# Side-chain replacements in a minibinder against a peptidase M15A domain

The starting design was a helical minibinder of 67 residues, modelled against a Peptidase M15A C-terminal domain-containing protein.

Target sequence: MKLTTNFSKEEFDSHDGAQMSNDILGNIKMVAQNLQVLRDYFGKPIKVNSGYRSPEHNAKVGGSPSSQHKLGKAADIVVSGETPERVLETIEQLIDTGQMQQGGLGLYDTFVHYDIRGTKARWDYSKNK

Starting design: QTILEKLFNVYESANFDLHGTERFIDYAKENGYTKYANKALSYFKKKDPDKVYEVFKEFIKYVKAQQ

A model of the two together, with the target as the first chain:
């Protein structure tokens, strides 16, 4: 199911095969729209490492109890040829100019977490400091 | 930004995950918070992440009270 030019629903499916409710799918459509802006900016493929997580799958993988992935409001992403630091920096700029929705941004060693919670949240689990 | 500042941001963002567990326990061990480190590690070995998070919240409360 195509959500945007470069993103399909299946890329965001919970890895345990759990079905998305209509509310979750509505949230995932918004996440995909925001990621499409980022995709257009870089002109490079974006891999979604994790999108929606069922409550059971979120717990299994050690996700936060309050994870935005459980609401379908988050994606963990890699932009081809870009470092996580560069991706995070770029999303910050797109949020600041109103081109992407405000939310959480988390820096990890190999990916960036982006979510559309609406309020600014920032964290850094990287080992680079 | 110090490791402690990163841990504060994790707490405020409610994003304490498996990575947060590792960082918290390492920081607590390295900085003399042995009680918190041992308690968190015990719950982690028991595969009880909710209890690890409770220890983390108590740690943050304690450290903030020292400032």

The binder's first two helices lay against target residues 124–127, with K6 forming a salt bridge to target D124, and V10, H19 and R23 gathered around target Y125. The loop between these helices reached target S64, Y108, R117 and W123, while L18 rested on target G62. All structures and binding effects described here were calculated, and only experiments could confirm them.

## 1. K6R and R23M

The first mutant replaced K6, the partner of target D124, and R23, which touched target K127 and hydrogen-bonded to the backbone of target Y125. It was predicted to bind far better and became the current lead. R6 kept the salt bridge and added hydrogen bonds to the target backbone at D124 and S126, while M23 lay against target Y125. N15 lost its bond to target R117. Arginine's extra hydrogen-bond donors and methionine's nonpolar surface may both have helped.

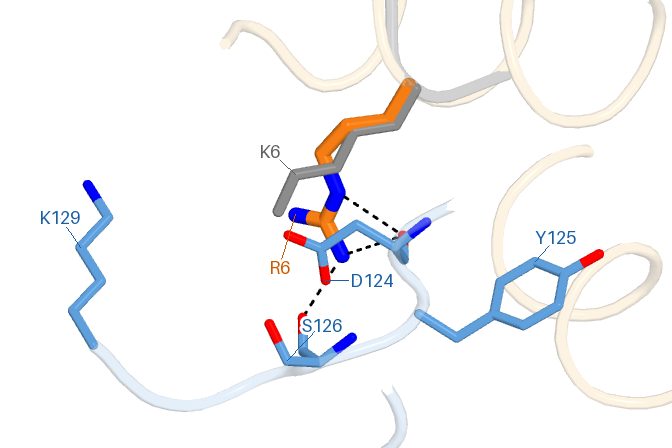
K6R beside target D124, Y125, S126 and K129, with the old side chain gray, the new one orange and target residues blue. Only one of the repeated predictions is pictured each time, with dashes for its possible hydrogen bonds; the text follows the consensus of the predictions, so the two can differ.

## 2. R6Y and H19Y

Tyrosine replaced both R6, which held target D124 and S126, and H19, which lay against target Y108 and Y125. Predicted binding was greatly reduced. No reliable arrangement of the complex emerged, although tyrosine could not have supplied arginine's salt bridge and may have been too bulky at position 19.

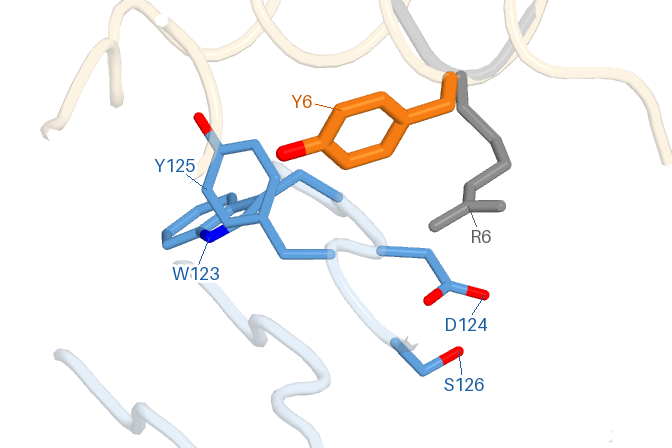
R6Y, overlaid on the earlier design's pose, near target W123, D124, Y125 and S126.

## 3. V10I and L18I

V10 touched target Y125, and L18 met target G62 through packing and a backbone hydrogen bond. With isoleucine at both positions, the mutant ranked lower than the current lead. These interactions persisted and D17 additionally reached target S64, so the contacts did not explain the decline.

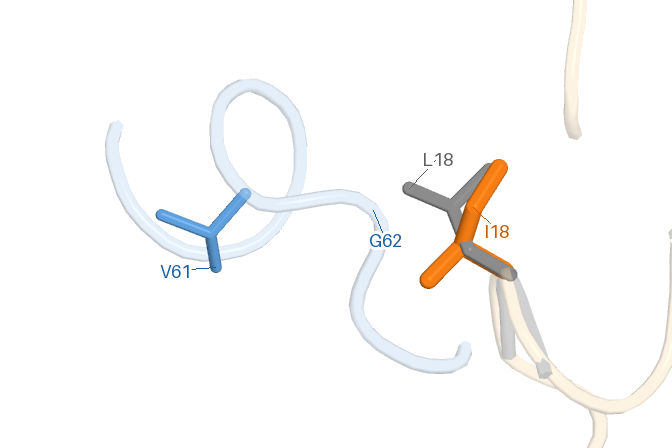
L18I beside target V61 and G62.

## 4. N15L, D17L and E22G

In the current lead, N15 contacted target W123 and Y125, D17 hydrogen-bonded to target Y108, and E22 formed a salt bridge with target K127. Replacing all three was predicted to be strongly deleterious. The binder could not be placed with confidence, perhaps because leucine and glycine lack the polar side chains that engaged target Y108 and K127.

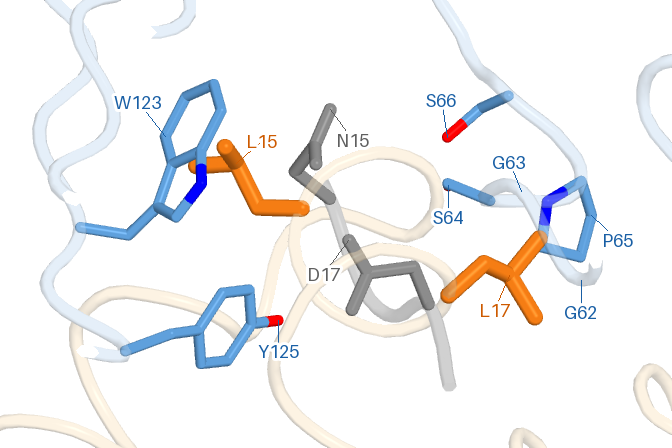
N15L and D17L, overlaid on the earlier design's pose, near target G62–S66, W123 and Y125.

## 5. P49Y

P49, in the binder's fourth helix, had no consistent contact with the target. With tyrosine there, predicted binding was greatly improved, and the mutant became the current lead. Y49 rested on target G62 and binder Y53 now met target P65, although A14 lost a backbone hydrogen bond to target S66. Glycine leaves its backbone accessible to a flat ring, which probably let the fourth helix join the interface.

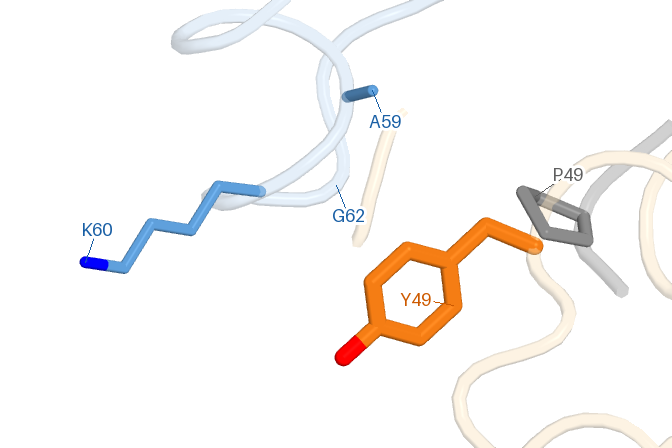
P49Y beside target A59, K60 and G62.

## 6. R6K, F16G and H19Y

This mutant altered R6 at target D124, H19 at target Y108 and Y125, and loop residue F16, which grazed target G63–P65 and Y125. By the model, it was far less likely to bind, and its placement was uncertain. Glycine may have loosened the loop. H19Y had also appeared in mutant 2, but neither mutant isolated its effect.

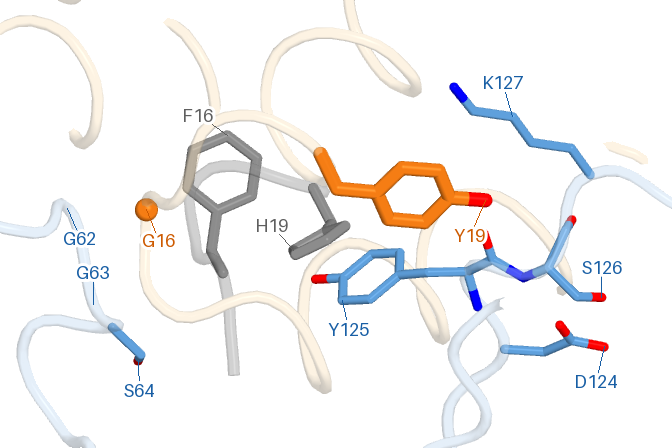
H19Y and F16G, overlaid on the earlier design's pose, near target G62–S64 and D124–K127.

## 7. D17Q, D50V and Y53D

Binder D17 hydrogen-bonded to target Y108, while binder Y53 leaned on target P65 and D50 only brushed it. The triple replacement ranked far lower and gave no dependable bound structure. Losing the loop's carboxylate or exchanging an aromatic ring for a charge beside proline could each have contributed.

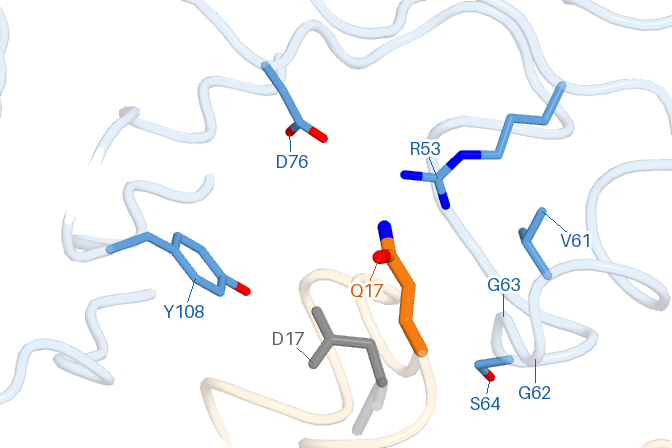
D17Q among target R53, V61–S64, D76 and Y108.

## 8. S13V, H19M and M23V

S13, at the end of the first helix, touched target W123 and hydrogen-bonded to target R117 and R122; H19 and M23 both contacted target Y125. The mutant was predicted to bind far worse. V13 met target A121 and W123 without those hydrogen bonds, M19 retained histidine's partners, and V23 scarcely reached target Y125. R6 also lost its bond to the backbone of target D124, and Y53 left target P65, suggesting a generally looser fit.

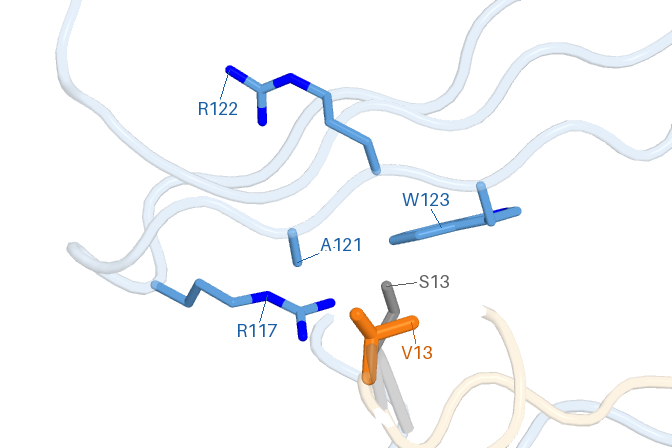
S13V beside target R117, A121, R122 and W123.

## 9. S13E, H19M and G20H

Here the replacements fell on S13, beside target R117, R122 and W123, on H19, against target Y108 and Y125, and on G20, at the edge of target Y125. Predicted binding was sharply reduced. The modelled complex was too uncertain to assign contacts, but larger side chains at positions 13 and 20 may have caused crowding.

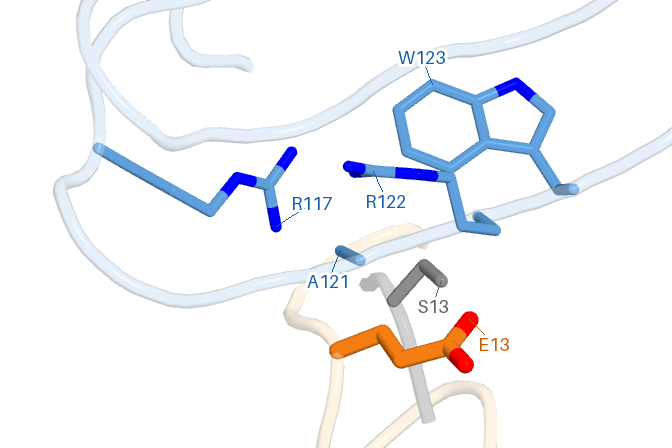
S13E near target R117, A121, R122 and W123.

## 10. N15E

N15 touched target W123 and hydrogen-bonded to target Y108 and, through its backbone, to target Y125. Glutamate was predicted to be roughly neutral, and the current lead was retained. E15 gained a salt bridge with target R117 but lost the bond to target Y108 and approached the negatively charged target D115. These effects plausibly cancelled.

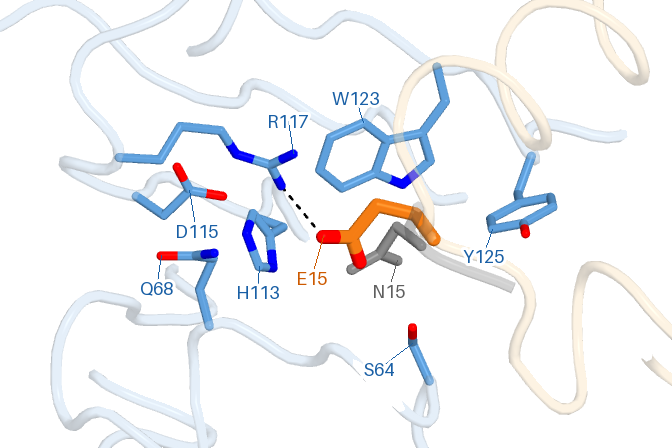
N15E among target S64, Q68, H113, D115, R117, W123 and Y125.

## 11. N15E, H19V and D50L

The same loop replacement was combined with changes to H19, against target Y108 and Y125, and D50, at the margin of target P65. This mutant was predicted to bind better and became the current lead.

E15 again paired with target R117 near D115, but also touched target H113 and hydrogen-bonded to target S67 and the backbone of Q68. V19 kept histidine's partners, and L50 settled on target P65. N9 and V10 reached target W123, and F16 made a backbone hydrogen bond with target S64. In exchange, S13 and L18 lost their bonds to target R122 and G62, respectively, and D17 left target G63. Because N15E alone had been neutral, the gain probably required the smaller valine, the nonpolar leucine or both.

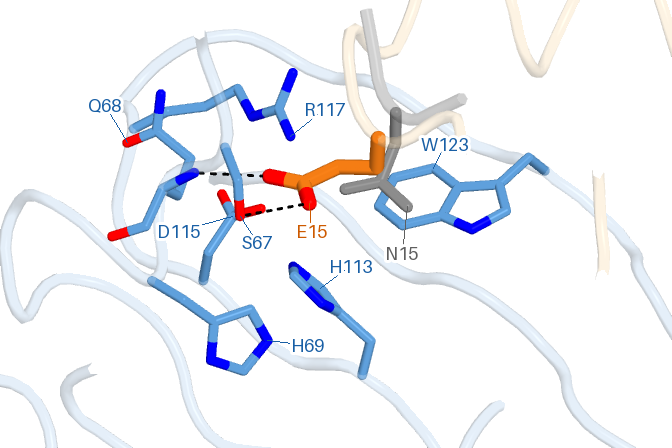
N15E among target S67, Q68, H69, H113, D115, R117 and W123.

## 12. R6K and V10I

R6 held target D124 and S126, while V10 lay against target W123 and Y125. With conservative replacements at both, predicted binding was reduced. K6 kept the salt bridge and the bond to target S126, but not that to the backbone of target D124. I10 retained valine's contacts, and D17 gained a hydrogen bond to target Y125. Lysine's more limited bonding may have mattered, although V10I had also accompanied the decline in mutant 3.

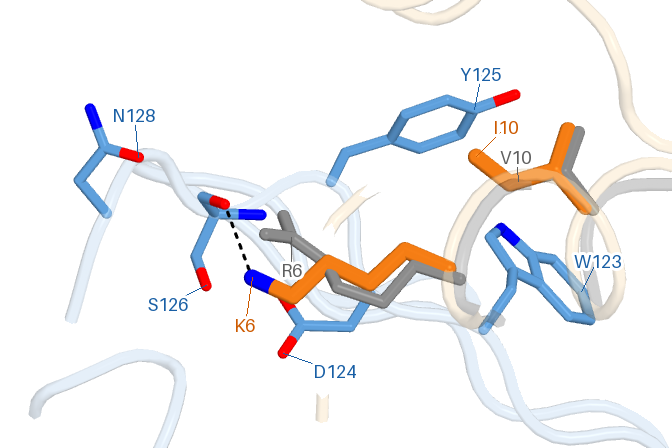
R6K and V10I beside target W123–S126 and N128.

## 13. A14Q

Loop residue A14 hydrogen-bonded to target S64 through its backbone. Predicted binding was essentially unchanged by glutamine, which was not carried forward. Q14 preserved that bond and added contact with target S66, suggesting that this position contributed mainly through its backbone.

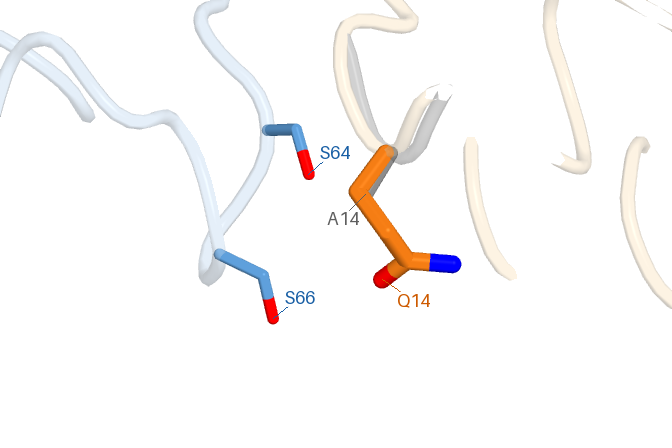
A14Q beside target S64 and S66.

## 14. S13E

S13, now replaced on its own, touched target W123 and made a backbone hydrogen bond to target R117. Glutamate was predicted to be strongly deleterious. E13 kept that bond and engaged target A121 and the backbone of R122, but positions 9, 10 and 13 all left target W123. A14 moved onto that ring and lost its bond to target S64. Despite gains at E15 and L18, the longer, charged side chain appeared to unseat the first helix.

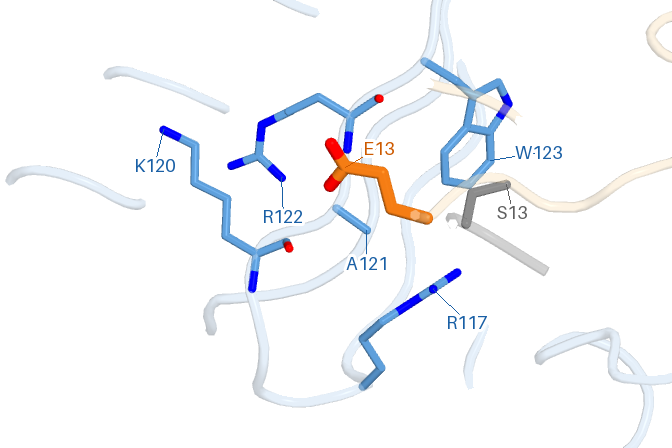
S13E beside target R117 and K120–W123.

## 15. V10F and S13L

V10 and S13 both lay against target W123, with V10 also touching target Y125. Larger hydrophobic residues made the mutant far less likely to bind, by the model. F10 retained only target Y125, L13 met target A121 without the bond to target R117, and N9 also lost target W123. Added bulk probably held the helix away from the tryptophan.

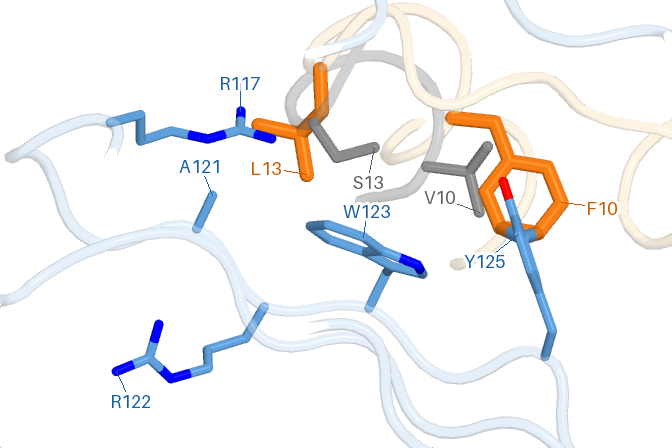
S13L and V10F near target R117, A121–W123 and Y125.

## 16. G20F, E22D and M23K

In the second helix, M23 rested on target Y125, G20 skirted the same residue, and E22 lightly touched target K127. The mutant ranked far below the current lead, with no trustworthy placement on the target. Bulk at position 20 or charge at position 23 may have disrupted packing around the tyrosine.

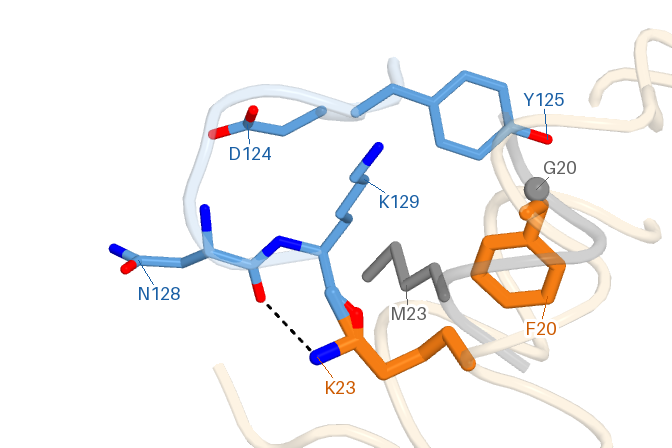
M23K and G20F near target D124, Y125, N128 and K129.

## 17. R6L

Leucine replaced R6, which paired with target D124 and hydrogen-bonded to the target backbone at D124 and S126. The mutant was predicted to bind far worse. L6 touched only target Y125, while N9 and V10 lost target W123 and D17 lost target Y125. Arginine's polar interactions thus seemed to position the neighbouring interface as well.

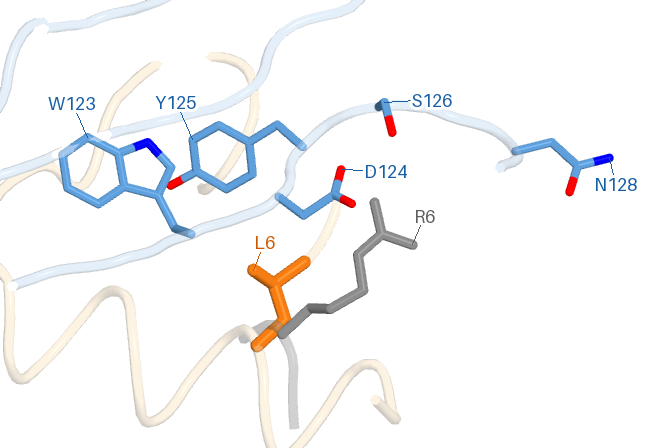
R6L beside target W123–S126 and N128.

## The final design and the target's preferences

Mutant 11 ranked highest overall and was predicted to bind far better than the starting design. It carried K6R, N15E, H19V, R23M, P49Y and D50L.

Final design: QTILERLFNVYESAEFDLVGTEMFIDYAKENGYTKYANKALSYFKKKDYLKVYEVFKEFIKYVKAQQ

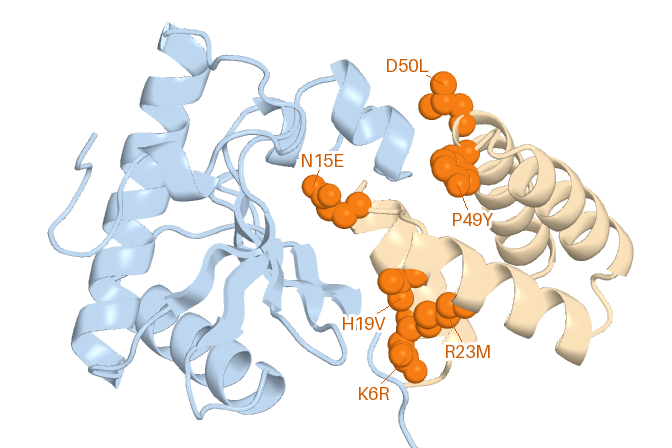
The final complex, with the target pale blue, the binder pale orange and side chains that differ from the start as orange spheres.

Along target W123–S126, the predictions favored arginine at binder position 6, offering both charge and hydrogen bonds to the target backbone. They also favored compact residues against the target's aromatic rings, namely V10, S13 and V19, with methionine at position 23, although V19 and M23 were introduced only alongside other replacements.

In the binder loop, the preferred design placed D17 at target Y108 and E15 at target R117. Asparagine and glutamate ranked alike at position 15 in a direct comparison, and position 14 tolerated glutamine. Against target G62 and P65, the predictions favored aromatic or nonpolar residues on the fourth helix, most clearly Y49, accompanied by L50 and Y53.

The clearest replacements to avoid were leucine at position 6 and glutamate at position 13. On the less direct evidence of combined replacements, the predictions also disfavored added bulk at positions 10, 13 and 20, tyrosine or methionine at position 19, and removal of the aspartate at position 17.